User: What chemical problem does this site on the Oscillospiraceae DUF6751 family protein pose for a minibinder?

Target: MQLCREAITYYRLDESDRIIEAIPLRGSWFAKSVSGLTDKGLAFAQVVECRIPVENAPDGFAPRAGDMLLRGAPPADAQTAAALKRAHGAATVKAVRDNRRTVLAPHWKLEVV

Starting binder: SDYRELYIEIYKLIFEIYIQHGGEDDDDIEFIVEEFIMLIYEIQDSGNEEEIEEKLKEFIEVLKKFLKQ

In silico complex, binder last:
Amino acid sequence: MQLCREAITYYRLDESDRIIEAIPLRGSWFAKSVSGLTDKGLAFAQVVECRIPVENAPDGFAPRAGDMLLRGAPPADAQTAAALKRAHGAATVKAVRDNRRTVLAPHWKLEVV
Amino acid sequence: SDYRELYIEIYKLIFEIYIQHGGEDDDDIEFIVEEFIMLIYEIQDSGNEEEIEEKLKEFIEVLKKFLKQ
């Protein structure tokens, strides 16, 4: 799809946060700011949505909360989830919406932090 | 270059898709709007006017295909 042309890497993690699989994909990376009240006053947070078209994903792709996303190709110099977060800004998948049955553009929608 | 006519066509097509979709904001409409916003950001950063015009026309063709379906 001509849309969703950014390089994105999806990392499947196990329960110990070890990387089981790294899947380079094409998708969209859309950042927005949200605000909310905390016990310390008004706070601002950035929320990122990543949309991955079904046609850009391998068969059996099943994203889930707790996995990890990186904007860009997988870096050769970082091989752990902690290093990817610290050195390359990788984000944790917070929520997954299964949009594979939409008519216009079937895709996965991932929210990350 | 004058991109105004291309922007107007895109807004018109998105609105027509929205109406055909029952006038509901759903993930298909949200996706289309987000892709348009990202295209606007790319245009703001680009120095290649011919590439920009081509990308806008390509986006228009994608939207027209959605209306046919």
């Amino acid at each position: 799809m001509q849309l969703c042309r950014e390089a994105i890497t999806y990392y499947r993690l196990d329960e110990s946060d070890r990387i089981i699989e790294a899947i380079p994909l094409r998708g969209s990376w859309f950042a927005k700011s949200v605000s909310g009240l905390t016990d310390k006053g008004l706070a601002f947070a950035q929320v990122v949505e990543c949309r991955i078209p079904v046609e850009n994903a391998p068969d059996g792709f099943a994203p889930r909360a707790g996995d990890m996303l990186l904007r860009g190709a997988p870096p050769a110099d970082a091989q752990t989830a902690a290093a990817l977060k610290r050195a390359h800004g990788a984000a944790t998948v917070k929520a997954v919406r299964d949009n594979r049955r939409t008519v216009l553009a079937p895709h996965w929608k991932l929210e990350v932090v | 270059s004058d991109y105004r006519e291309l922007y107007i066509e895109i807004y018109k097509l998105i609105f027509e898709i929205y109406i055909q979709h029952g006038g509901e904001d759903d993930d298909d409409i949200e996706f289309i709007v987000e892709e348009f916003i990202m295209l606007i950001y790319e245009i703001q950063d680009s120095g290649n006017e011919e590439e920009i015009e081509e990308k806008l026309k390509e986006f228009i063709e994608v939207l027209k295909k959605f209306l046919k379906q």

Model: The site mixes charged and aromatic strand residues with partly greasy loops, so a binder must cover nonpolar surface without stranding polar groups. All structures and outcomes here are computed, with no experiment behind them. Mutations are made to the best binder so far, the template.

User: Evaluate His21 to Phe with Tyr41 to Gln: better binder, worse, or equivalent?

Model: Better, by prediction, and it becomes the template. His21 only grazes target Leu104, whereas Phe21 rests against Val103 and Leu104, plausibly covering that greasy loop better. Position 41 has no lasting contact, though its effect isn't isolated.

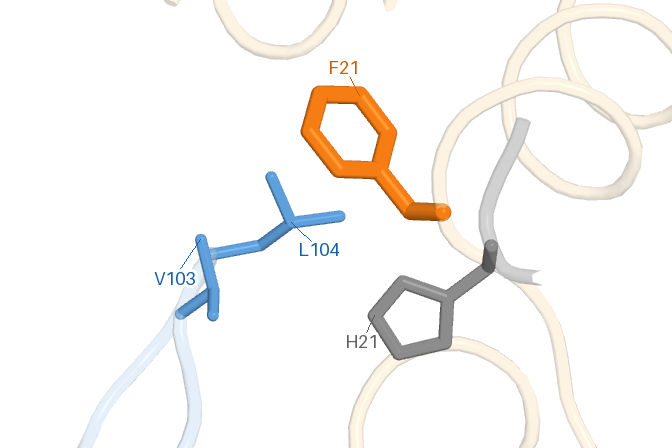
His21 to Phe beside target Val103 and Leu104, with the old side chain gray, the new orange and the target blue. Only one of the repeated predictions is pictured each time, with dashes for its possible hydrogen bonds; some don't hold up in repeat predictions, and the text doesn't count them.

User: How do Ile17 to Met, Asp27 to Tyr and Gln69 to Asn affect the favourability of binding?

Model: Predicted favourability falls sharply, leaving no reliable pose. Tyrosine cannot reproduce Asp27's salt bridge to target Arg97, and its bulk may fit poorly. The other positions previously just brushed the target.

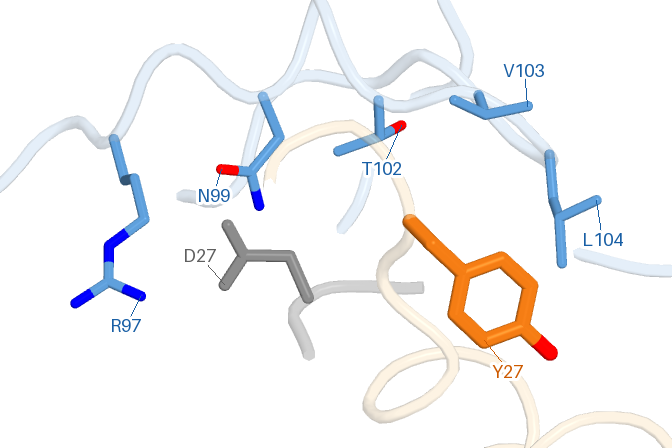
Asp27 to Tyr, overlaid on the earlier pose, near target Arg97 and Asn99.

User: With Asp27 to Gln and Asp28 to Ser, is the binder less sticky?

Model: No, it is predicted stickier, and both carry forward. Gln27 trades the Arg97 salt bridge for hydrogen bonds to target Arg51 and Asn99. Ser28 keeps hydrogen bonds to target Thr102 and the Ala105 backbone. Neither position seems to need charge.

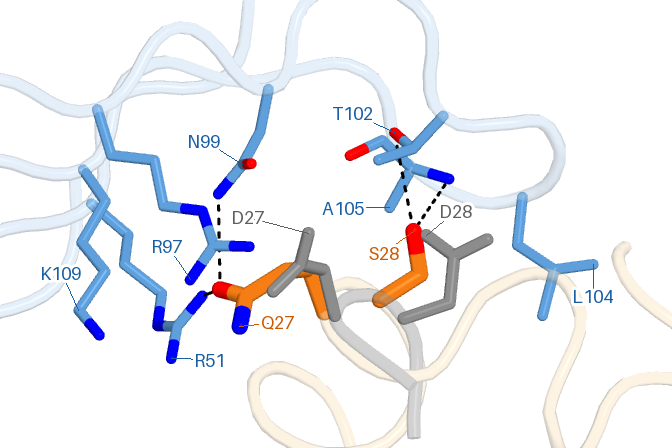
Asp27 to Gln and Asp28 to Ser near target Arg51, Asn99 and Thr102.

User: Evaluate Ser28 to Thr, Glu34 to Thr and Val62 to Leu.

Model: A worse predicted binder. Thr28 bonds to the target's Leu104 backbone instead of Thr102 and Ala105, and Thr34 loses the salt bridge to target Arg51. Either may contribute; Leu62 still touches target Leu3.

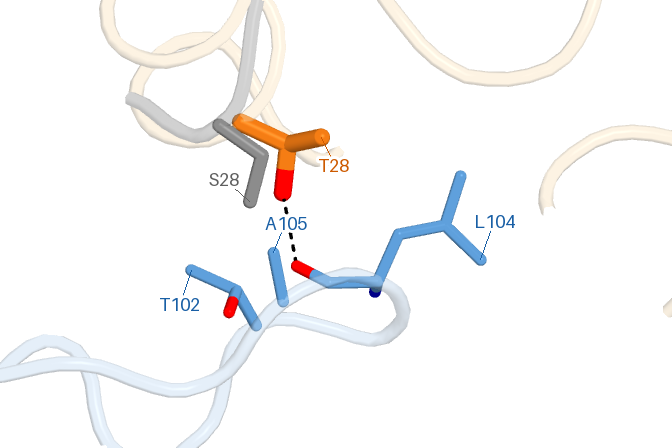
Ser28 to Thr beside target Thr102, Leu104 and Ala105.

User: How does binding respond to Asp25 to Leu, Glu34 to Ser and Gln69 to Glu?

Model: Computed favourability drops steeply, and placement becomes uncertain. Leucine cannot supply Asp25's hydrogen bonds to the target's Val103 and Leu104 backbone, a possible cause. Ser34 also gives up the charge that paired with target Arg51.

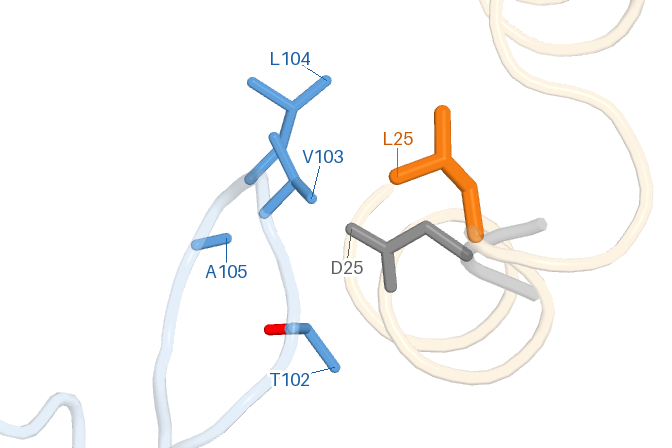
Asp25 to Leu near target Val103 and Leu104.

User: Do Phe21 to Asn, Phe31 to Leu and Glu35 to Gly reduce stickiness?

Model: Yes, greatly, in a prediction with no dependable pose. Phe21 covered target Leu104, while Phe31 nestled among target residues including Cys4, Arg51 and His107. Losing both rings probably costs packing, and glycine may loosen the helix.

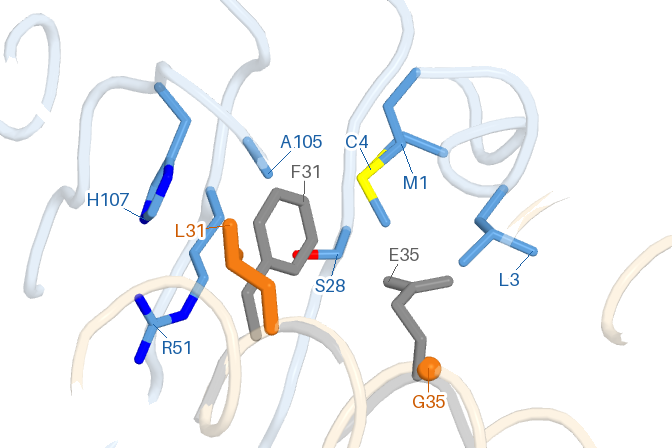
Phe31 to Leu and Glu35 to Gly, overlaid on the earlier pose, near target Leu3, Arg51 and His107.

User: Is the variant with Gln20 to Lys, Phe21 to Trp and Met38 to Lys better, worse or equivalent?

Model: Better as modelled, making it the template. Lys38 keeps methionine's contact with target Phe30, adding a salt bridge to Glu6 and hydrogen bonds to the target's Ser28 and Trp29 backbone. Trp21 spans target Val103 and Leu104. Both may help; Lys20 has no steady partner.

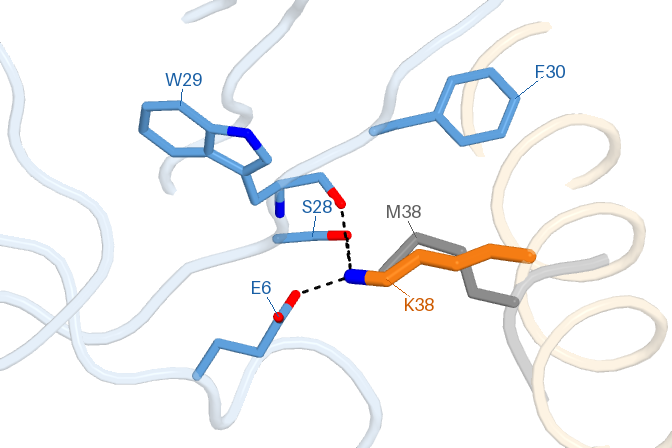
Met38 to Lys with target Glu6, Ser28, Trp29 and Phe30.

User: What happens to favourability with Glu35 to Gln, Gln41 to Glu and Phe59 to Ile?

Model: It is predicted to fall. Gln35 still bonds to target Ser28, and Ile59 still meets target Leu3. Binder Glu58 loses a salt bridge to target Arg5, but the cause is unclear.

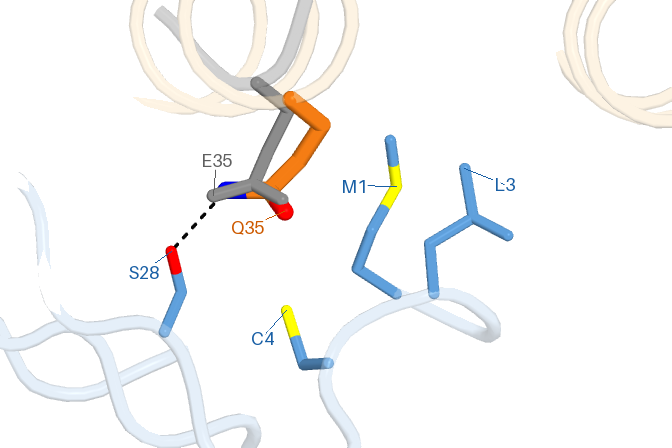
Glu35 to Gln near target Met1 and Ser28.

User: Is the binder less sticky with Tyr7 to Ile and Val62 to Ile?

Model: No, stickier by prediction, so both are kept. Val62 scarcely reached the target, whereas the larger Ile62 meets its Met1, Gln2 and Leu3, perhaps filling a gap. Position 7 makes no stable contact.

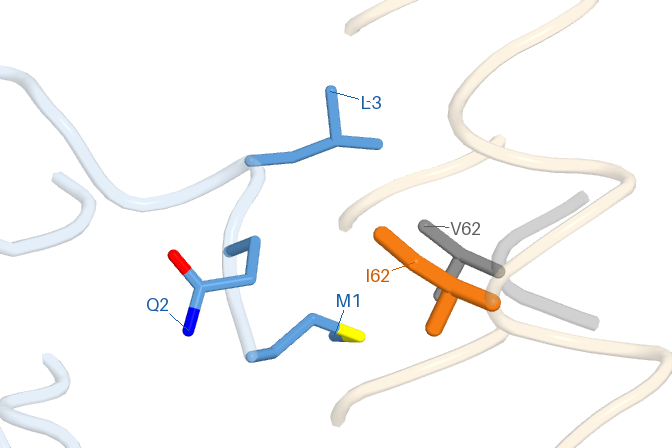
Val62 to Ile beside target Met1, Gln2 and Leu3.

User: Evaluate Glu24 to Lys, Glu34 to Asp and Glu35 to Leu.

Model: A better predicted binder, and the new template. Leu35 exchanges a hydrogen bond to target Ser28 for packing against Leu3 and Cys4, which plausibly suit a nonpolar neighbour. Asp34 keeps the bridge to target Arg51 but loses Lys32. Lys24 has no steady partner.

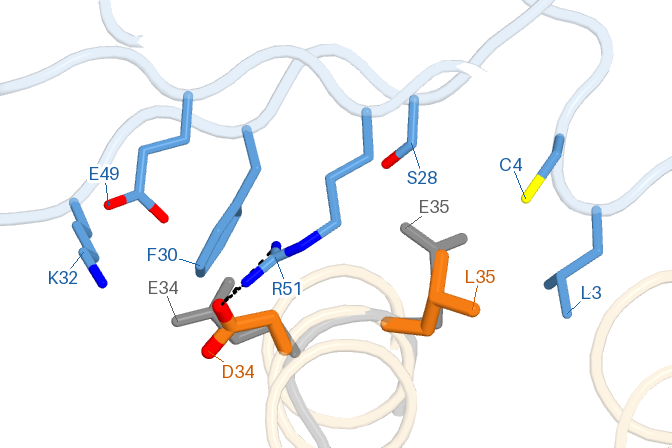
Glu34 to Asp and Glu35 to Leu near target Leu3, Cys4 and Arg51.

User: How do Ile32 to Val, Leu39 to Met and Phe66 to Leu affect favourability?

Model: It drops sharply in the model. Position 39 loses target Leu3, as does a hydrogen bond from binder Glu58, while Leu66 still touches target Leu104. These modest changes don't fully explain the drop.

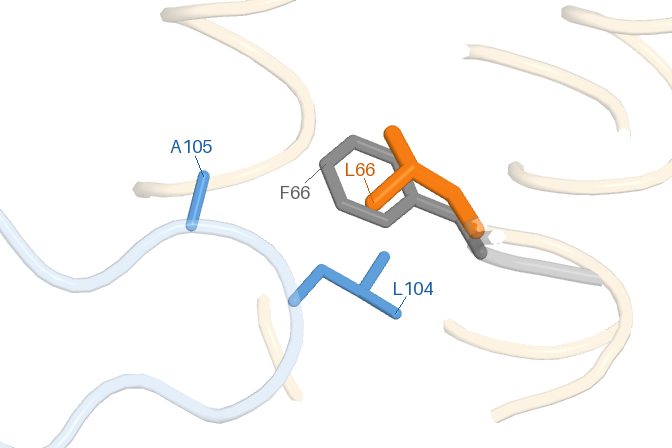
Phe66 to Leu beside target Leu104 and Ala105.

User: Do Ser28 to Asp, Phe31 to Met and Lys38 to Met lessen stickiness?

Model: Yes, predicted stickiness is far lower. Met38 forfeits the bonds to target Glu6 and Trp29, and Met31 loses target Cys4. Asp28 adds hydrogen bonds to the target backbone, apparently without compensating.

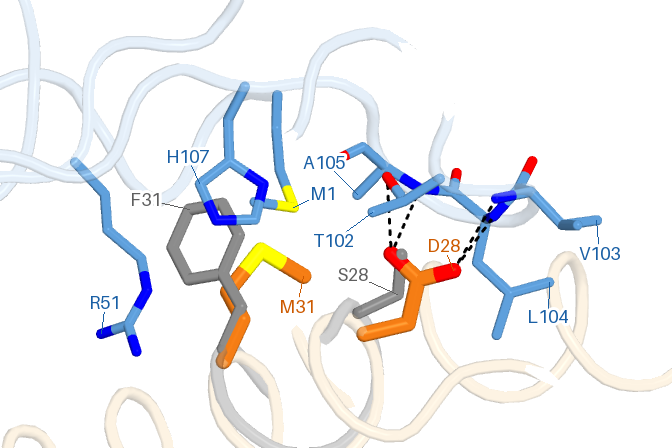
Ser28 to Asp and Phe31 to Met near target Arg51, Thr102 and His107.

User: Evaluate Ile8 to Asn, Ile17 to Val and Phe66 to Ala.

Model: Worse, by prediction. Contacts barely change, although alanine offers target Leu104 less surface. Removing hydrophobic bulk might also weaken the binder's own core.

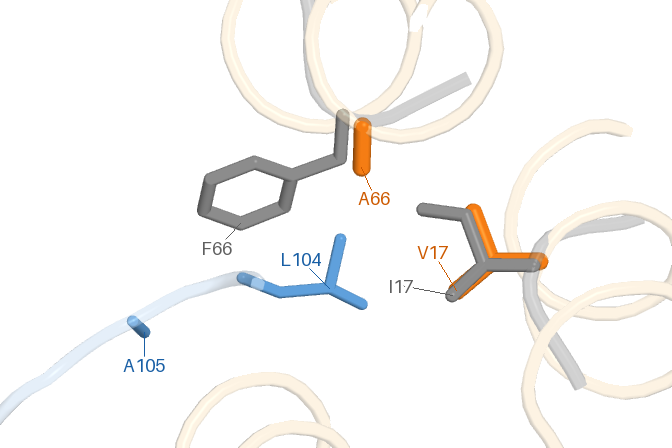
Phe66 to Ala and Ile17 to Val near target Leu104 and Ala105.

User: Where does favourability go with Ser28 to Leu, Glu30 to Asp and Phe59 to Val?

Model: Far down, as computed, with no trustworthy pose. Leucine lacks serine's hydroxyl, aspartate may struggle to reach target Arg51 and Lys109, and valine may cover target Leu3 poorly.

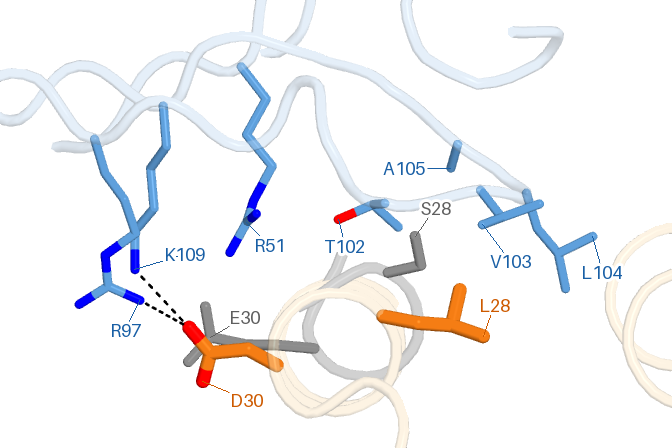
Ser28 to Leu and Glu30 to Asp near target Arg51, Thr102 and Lys109.

User: With Gln27 to Ile, Ser28 to Ile and Lys38 to Met, is it less sticky?

Model: Yes, much less, in the prediction. All three still touch the target, but their polar bonds to its Asn99, Thr102, Ala105, Glu6 and Trp29 vanish. Packing alone seems a poor substitute.

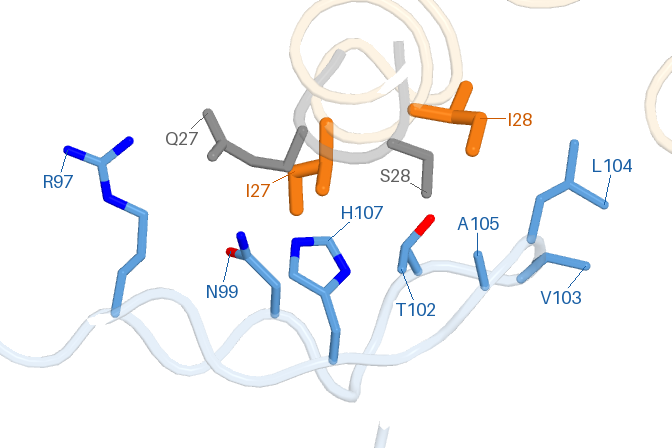
Gln27 to Ile and Ser28 to Ile near target Asn99, Thr102 and Ala105.

User: Ile37 to Glu with Phe66 to Ala: better, worse or equivalent?

Model: Worse as modelled. Glu37 puts charge against target Phe30, where isoleucine offered hydrocarbon, and Ala66 hardly reaches target Leu104. Either could be responsible.

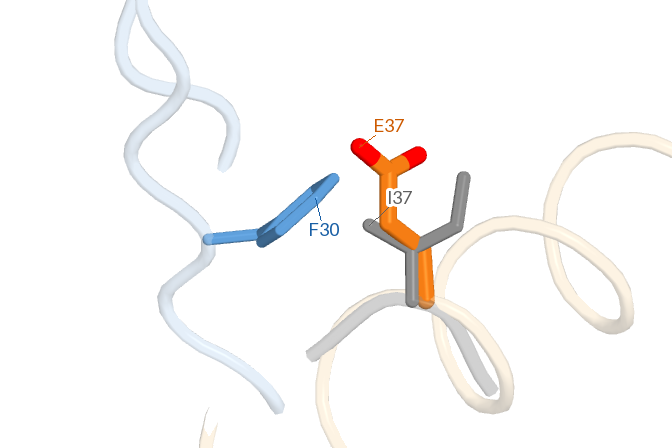
Ile37 to Glu beside target Phe30.

User: How is favourability affected by Asp34 to Ile, Glu54 to Gln and Glu58 to Ile?

Model: It is predicted to be about unchanged, so the template stays. Ile34 loses attraction to target Arg51 but also repulsion from Glu49, which may cancel. Ile58 loses hydrogen bonds yet still lies against target Gln2 and Leu3.

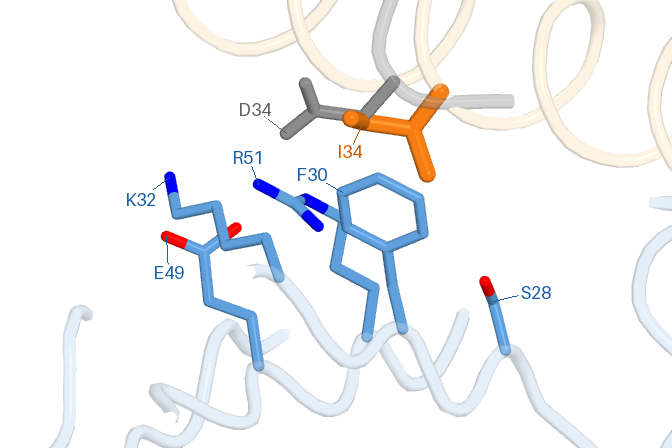
Asp34 to Ile near target Phe30, Glu49 and Arg51.

User: Do Glu5 to Arg and Tyr11 to Arg make it less sticky?

Model: No, predicted stickiness is similar, and the template is retained. Neither position steadily contacts the target before or after.

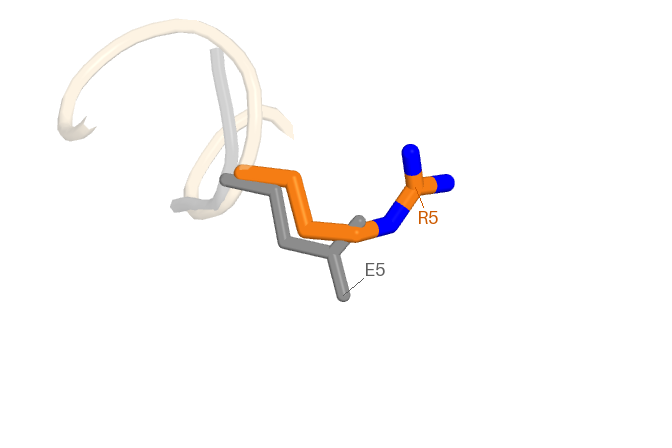
Glu5 to Arg, with no target residue close enough to draw.

User: Which design is best overall?

Model: The template completed by Lys24, Asp34 and Leu35 has a confidently modelled interface and is predicted to bind far better than the start.

Its sequence: SDYRELIIEIYKLIFEIYIKWGGKDDQSIEFIVDLFIKLIQEIQDSGNEEEIEEKLKEFIEILKKFLKQ

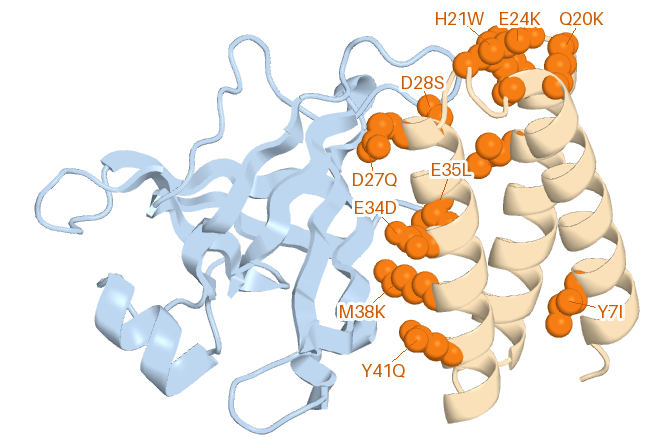
The final complex, with the target pale blue, the binder pale orange and side chains differing from the start as orange spheres.

User: What does this target want from a binder?

Model: The predictions favour nonpolar cover: binder Trp21 and Phe66 on target Leu104, Phe31 against target Arg51 and His107, Ile37 on target Phe30, and Leu35, Leu39, Phe59 and Ile62 around the target's N-terminus.

They also favour well-placed polar groups: binder Asp25, Gln27 and a small Ser28 hydrogen-bonding along the target's Asn99 to Ala105 loop, Glu30 pairing with target Arg51 and Lys109, and Lys38 with target Glu6.

They disfavour greasy replacements at binder positions 25, 27, 28 and 38, charge at 37, and losing the rings at 31, 59 and 66. Because the mutations come in groups, each individual preference remains an inference.